The surface this binder covers is a patch of strands and loops, bordered by a short helical stretch, on a DUF1801 domain-containing protein from a Chloroflexia bacterium. It mixes aromatic side chains with polar and charged ones.

The target sequence is: MVLPARQPTDLGAVFAAYRPILEPYIARMTVIQDNERGLYLNTRSVMKNRQPLFFASIAINKNYVSFHLFPVYMYPDLLDGFEDLAKRMQGASCFNFRKVDPDQVEGMRALVAAGYRRLETEGDIASDGGQPRQSETSGPSGP

The starting minibinder, with 63 residues, is: QRRYADMSDEEREELIEAMNAFFQEQQRFLIRLREGNEEGEAAFEEFDKRMRAFEELLAALAQ

Here is the predicted structure of the unmutated complex.
């Protein structure tokens, strides 16, 4: 007898829950990977060393889903007001998830939006002028 | 976090470029493993070792 709450960890379902956070950005990014195992996005800008500027990735690893958001590494103050997420960082800009927590999904969504806007404000990427949906950003992520 | 904020502008730029290069190399590494038809678990273990080595190097450079 298998208890319903004891289902094996399903990292595919975790990935599917977090991937929508990056979907609004795909059209304005360079897609390096987009499959069942991961989504990896570069901006369309290059750094001084001529490498593409990394934006974000979500990938299934052995024991967790990794979510990397490079703007947080460039501008660590983005984490102000995201203390619960900041506790989950591993390494320089990695958030590891083993399950779907709706509050953490919404926190990541807000952090990604703040990171993208910060890249625009700092001139790291060009603003080509997509129209954002009017209610999806619940304002700046900072208090 | 204070350590990053205490770095010079030049040190921060070098670190950011190194981290960006690391993520780009990571992705190229995974693509090559698929082209070489090697198994994913060994590939993730090798990647994990390289990630840890890189983080140790960054920590040493920040001192």
């Amino acid at each position: 007898m298998v208890l319903p709450a004891r289902q094996p960890t399903d990292l595919g379902a975790v990935f599917a829950a977090y991937r929508p956070i990056l979907e609004p950005y795909i059209a304005r990014m360079t897609v390096i990977q987009d499959n069942e195992r991961g989504l990896y996005l570069n901006t369309r800008s290059v750094m001084k060393n001529r490498q593409p500027l990394f934006f974000a990735s979500i990938a299934i690893n052995k024991n967790y889903v990794s979510f990397h958001l490079f703007p947080v590494y460039m501008y660590p103050d983005l984490l102000d007001g995201f203390e619960d997420l900041a506790k989950r960082m591993q390494g320089a800009s990695c958030f590891n998830f083993r399950k779907v927590d709706p509050d953490q999904v919404e926190g990541m969504r807000a952090l990604v939006a703040a990171g993208y806007r910060r890249l625009e404000t700092e001139g790291d990427i060009a603003s080509d002028g997509g129209q954002p949906r009017q209610s999806e950003t619940s304002g700046p992520s900072g208090p | 976090q204070r350590r990053y904020a205490d770095m010079s502008d030049e040190e921060r730029e070098e670190l950011i470029e190194a981290m960006n290069a690391f993520f780009q190399e990571q992705q190229r590494f995974l693509i090559r493993l698929r082209e070489g038809n090697e198994e994913g678990e060994a590939a993730f273990e090798e990647f994990d070792k390289r990630m840890r080595a890189f983080e140790e190097l960054l920590a040493a450079l920040a001192q």

The binder's first helix lies along this patch, with its second helix alongside. Nothing here has been measured: the structures and outcomes are all computed. Each mutant is made from, and compared with, the best design so far, which we call the baseline.

As a variant of the starting design, N20→D with F23→Q is predicted to be a much weaker binder. Both positions are in the first helix. Beforehand, N20 hydrogen-bonds to the target's Q51 and the backbone of its P52 and F54, while F23 rests against the target's F54, H68 and F70. The mutant cannot be placed reliably. Losing an amide donor and an aromatic ring could each hurt, but we cannot separate the two.

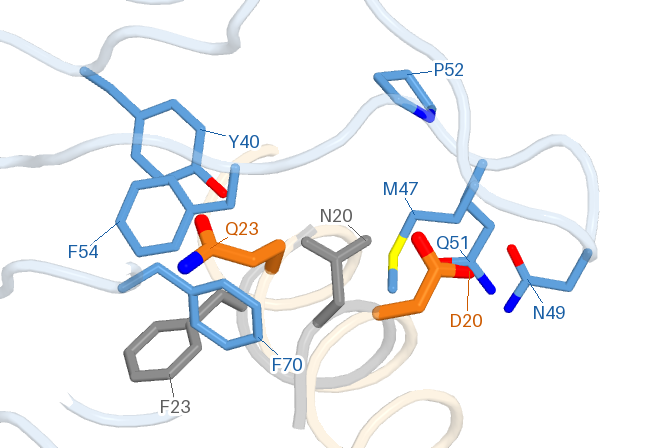
N20→D and F23→Q, overlaid on the earlier pose near target Y40, Q51, P52, F54 and F70, with old side chains gray, new ones orange and target residues blue. These views use one predicted model apiece and draw its polar contacts as dashes; the text counts only contacts that most of the models share.

With L58→I applied in the second helix, predicted binding is enhanced. Leucine only grazes the target's Y73, and isoleucine grazes both Y73 and A92. Such light contacts do not explain the gain, but I58 joins the baseline.

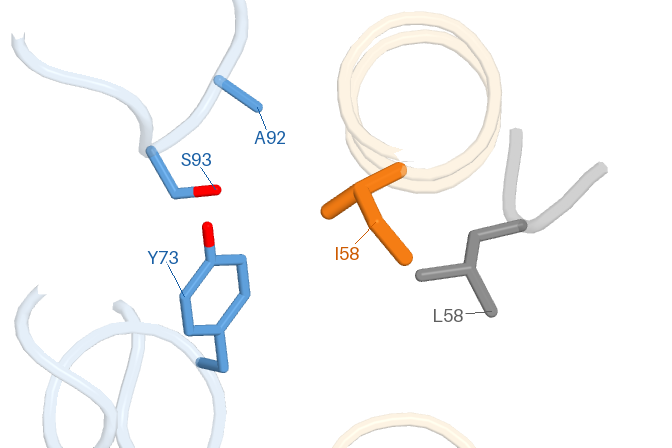
L58→I near target Y73, A92 and S93, with the old binder overlaid on the new pose.

Compared with that baseline, the binder carrying R34→Q shows a gain in predicted affinity. The arginine, in the first helix, sits against the target's R37, putting two positive charges together. Glutamine keeps the contact and adds a hydrogen bond to the target's Q33. Relief of repulsion and the new bond probably both help, and Q34 is carried forward.

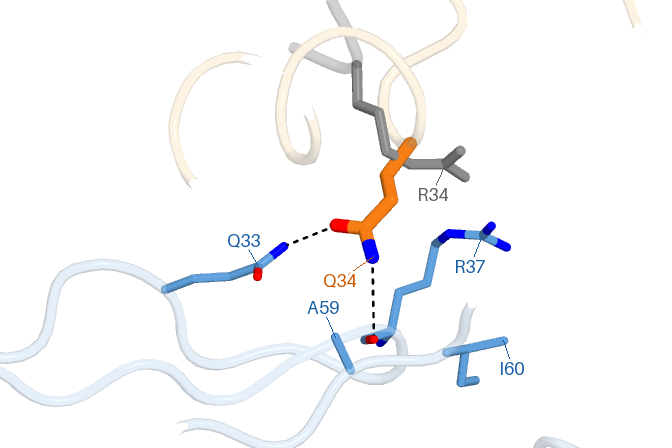
R34→Q beside target Q33, R37, A59 and I60.

The E41→D mutant is expected to bind about as well as the baseline. This second-helix glutamate just brushes the target's K62, and the shorter aspartate makes no lasting contact. There seems little to lose here, and E41 stays.

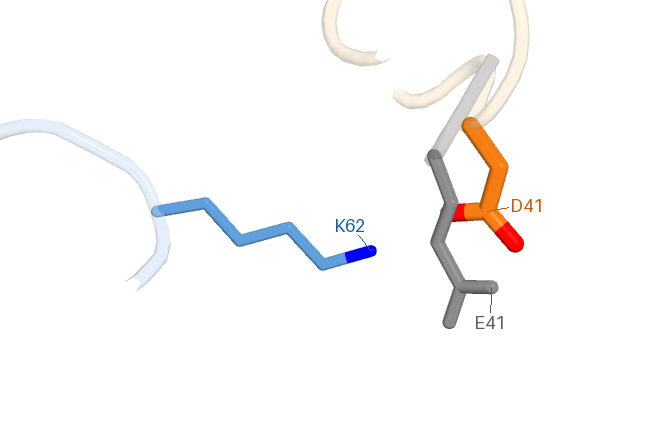
E41→D near target K62.

With Q24→H and F44→W together, modelled binding is enhanced. In the first helix, histidine preserves glutamine's hydrogen bonds to the target's Y40 and P52 backbone, gives up the one to N42, and lays its ring against the target's P52 and F54. In the second helix, phenylalanine only skims the target's R37, whereas the larger tryptophan settles against its N61 and K62. Either new ring could account for the gain, and both enter the baseline.

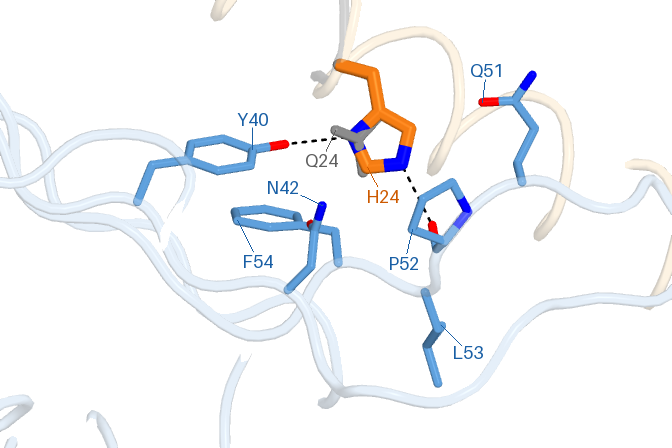
Q24→H among target Y40, N42, P52 and F54.

Relative to this baseline, the binder carrying Q27→R and E55→P shows a large loss of predicted affinity. Arginine, in the first helix, lies against the target's I32 and Y40 but lacks glutamine's hydrogen bond to Q33. Position 55 trades contact with the target's C94 for G91. Proline has no backbone NH and may disturb the second helix, though this pair cannot establish which change is responsible.

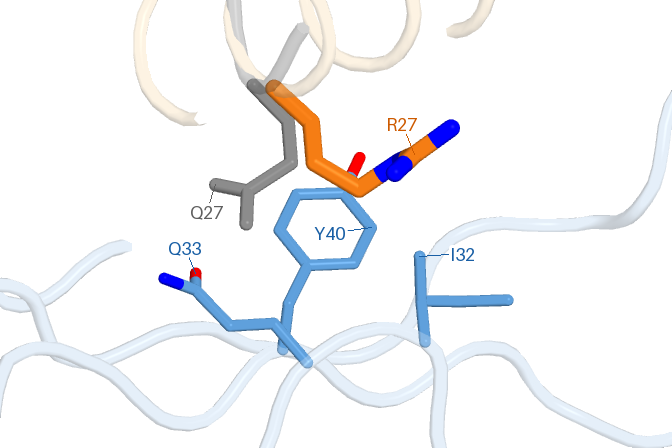
Q27→R beside target I32, Q33 and Y40.

On its own, E55→Q is predicted to give an equally effective binder. Glutamine retains the contact with the target's C94 and also reaches G91, so the negative charge appears dispensable. The hydrogen bond from binder Y4 to the target's Y73 backbone disappears without evident cost. The baseline keeps E55.

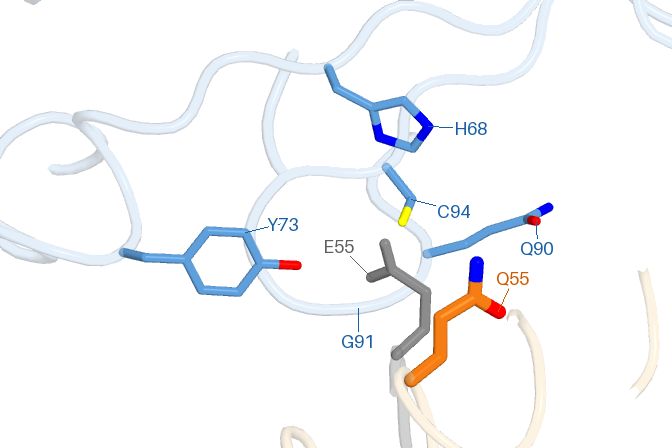
E55→Q near target Y73, G91 and C94.

With F23→S applied, computed binding is sharply reduced. Phenylalanine nestles among the target's F54, H68, F70 and Y73, while its backbone hydrogen-bonds to Y40. Serine retains only the contact with the target's F54. A small polar side chain presumably leaves this aromatic cluster poorly covered.

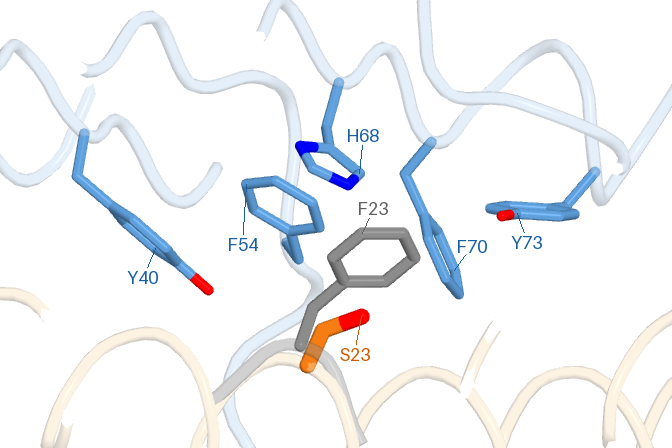
F23→S among target Y40, F54, H68, F70 and Y73.

Against the baseline, Q27→L shows essentially no change in predicted affinity. Leucine cannot hydrogen-bond to the target's Q33, but it leans on the target's Y40 and F54, and binder L30 and I31 pick up contacts with N61 and Q33. Added packing may offset the lost bond. Q27 remains.

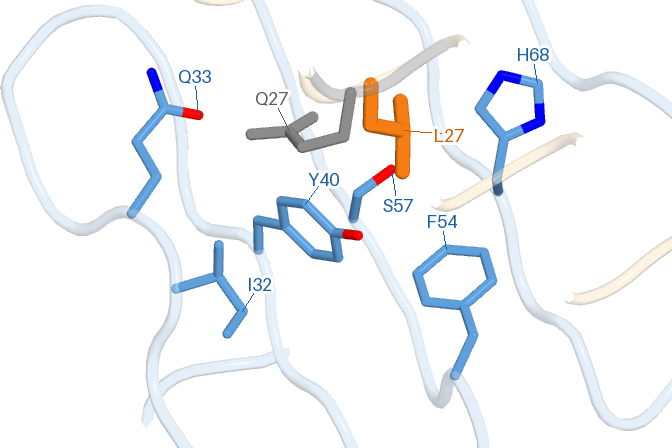
Q27→L near target I32, Q33, Y40 and F54.

The mutant combining Q27→N and D48→E is also expected to match the baseline. Asparagine still touches the target's Y40 but loses the bond to Q33. In the second helix, glutamate preserves aspartate's hydrogen bond to the target's Y64 and lies more fully against that residue. These conservative changes are tolerated together, but neither is adopted.

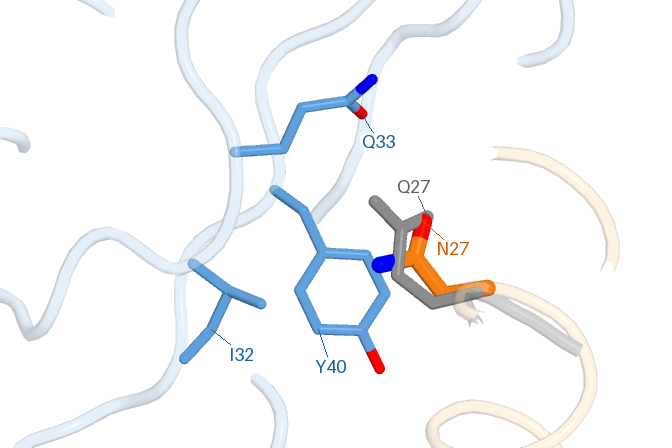
Q27→N beside target I32, Q33 and Y40.

With E13→A in the first helix, predicted binding is maintained. The salt bridge to the target's K48 vanishes, and alanine makes no persistent contact in its place. Ion pairs near the rim of an interface compete with water and often contribute little, which may be the case here. The baseline is unchanged.

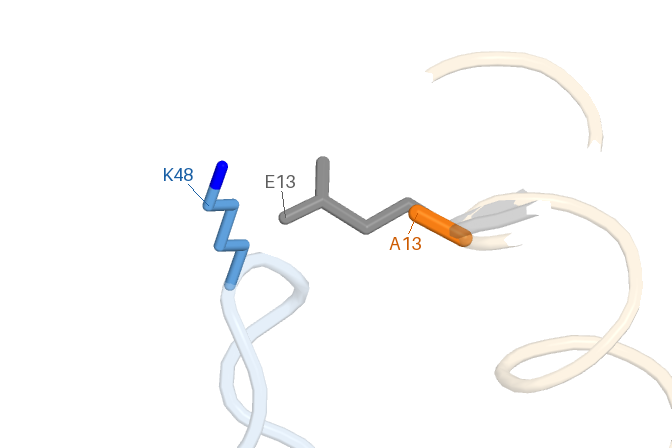
E13→A near target K48.

Compared with the baseline, the binder carrying M51→K and E55→Q suffers a large drop in modelled affinity. Methionine, in the second helix, lightly touches the target's H68, and E55 meets its C94. In the mutant the pose shifts and neither position holds a contact. Since E55→Q alone is tolerated, suspicion falls on the lysine, by itself or in combination. A charge may be costly where methionine supports the packing.

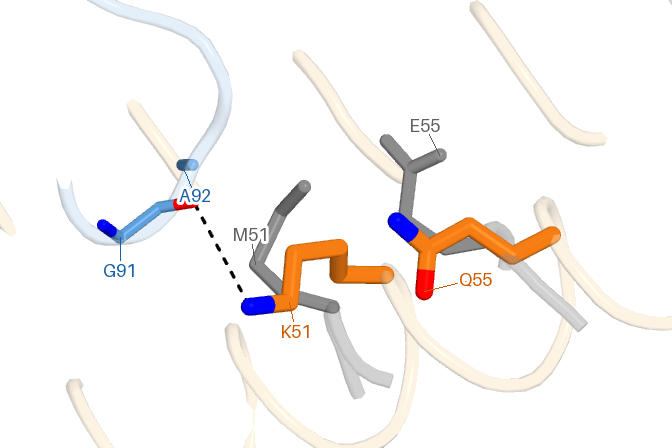
M51→K and E55→Q near target G91 and A92, with the old binder overlaid on the new pose.

The F23→A mutant is predicted to be a far weaker binder than the baseline. Like serine, alanine reaches only the target's F54, abandoning H68, F70 and Y73. The second helix also loses contacts with the target's Y64, Y73 and C94. Alanine is nonpolar and suits a helix, so the missing ring is the likely problem in both cases.

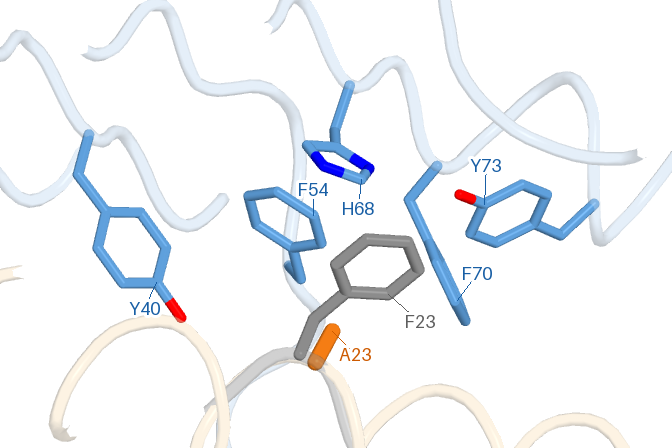
F23→A among target Y40, F54, H68, F70 and Y73.

With M19→V and Q27→N applied, binding is expected to hold level. Valine, in the first helix, meets the target's F70 and Y73 just as methionine does, suggesting that a smaller hydrophobe can serve. Asparagine again keeps the contact with the target's Y40 and forgoes the bond to Q33. Neither change is carried forward.

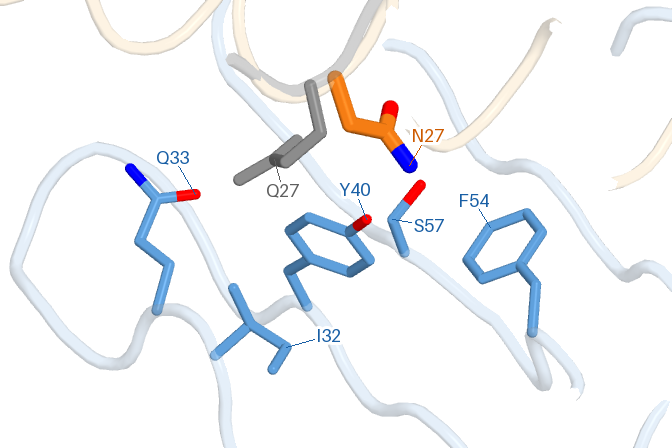
Q27→N near target Q33, Y40 and F54.

Relative to the baseline, F54→Y in the binder's second helix brings a loss of predicted affinity. Phenylalanine rests against the target's Y73, whereas tyrosine makes no stable contact with the target. The added hydroxyl may be hard to accommodate there, so the phenylalanine stays.

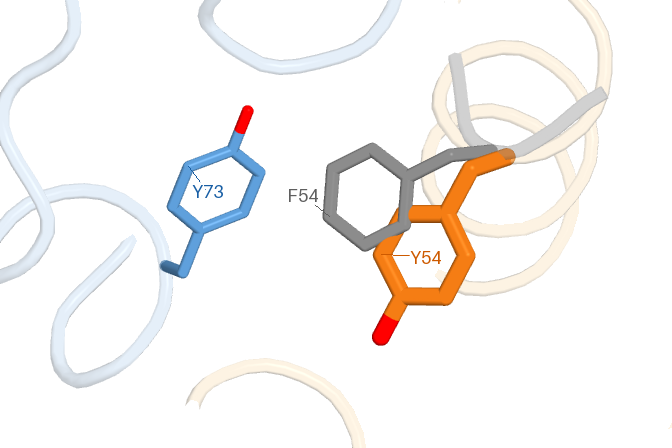
Binder F54→Y near target Y73.

The mutant with Q34→D and W44→R is predicted to bind much more weakly. In the current baseline, Q34 hydrogen-bonds to the target's Q33 and the backbone of its R37 and I60. Aspartate exchanges these bonds for a salt bridge with R37. Arginine, meanwhile, only brushes the target's N61, where tryptophan covers both N61 and K62. Either change could be at fault, but the new salt bridge does not rescue the pair.

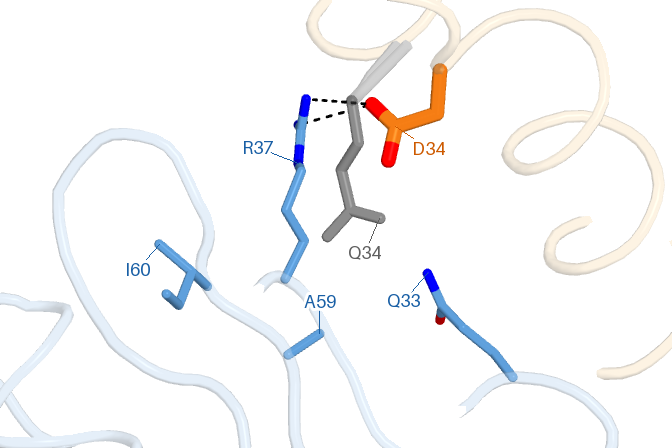
Q34→D beside target Q33, R37, A59 and I60.

The best design overall carries L58→I, R34→Q, Q24→H and F44→W. It is predicted to bind far better than the starting design, and its interface is modelled with confidence.

Its sequence is: QRRYADMSDEEREELIEAMNAFFHEQQRFLIRLQEGNEEGEAAWEEFDKRMRAFEELIAALAQ

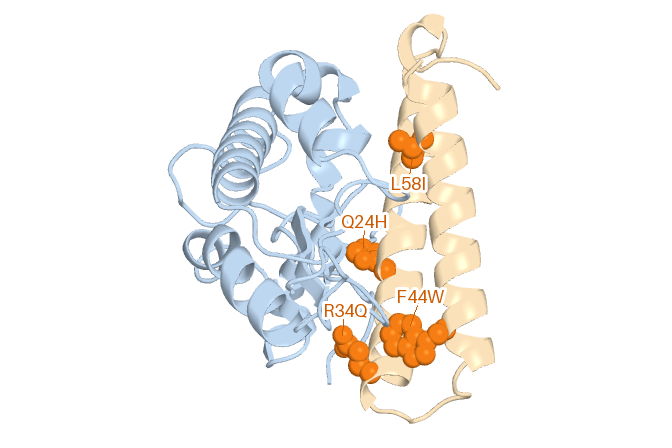
The final complex, with the target pale blue, the binder pale orange and the side chains that differ from the start as orange spheres.

For this target, the predictions favor a large aromatic at binder position 23, filling the space among the target's F54, H68, F70 and Y73. Hydrophobic side chains at binder positions 16 and 19 flank it, and phenylalanine at 54 and isoleucine at 58 meet the target's Y73. Around this core, the favored design presents neutral hydrogen-bonding groups to the target's backbone: N20, never changed alone, and Q34. It also uses histidine at 24 and tryptophan at 44, which are supported only as a pair.

Binder positions 13 and 41, and conservative changes at 19, 48 and 55, appear forgiving, and position 27 accepts leucine or asparagine. The predictions argue against a small side chain at 23, tyrosine at 54 and arginine at 34 facing the target's R37. Lysine at 51 is a probable liability, while proline at 55, arginine at 27 or 44, and aspartate at 20 or 34 are suspect only from paired changes. Overall, close packing and neutral hydrogen bonds look more useful on this surface than salt bridges.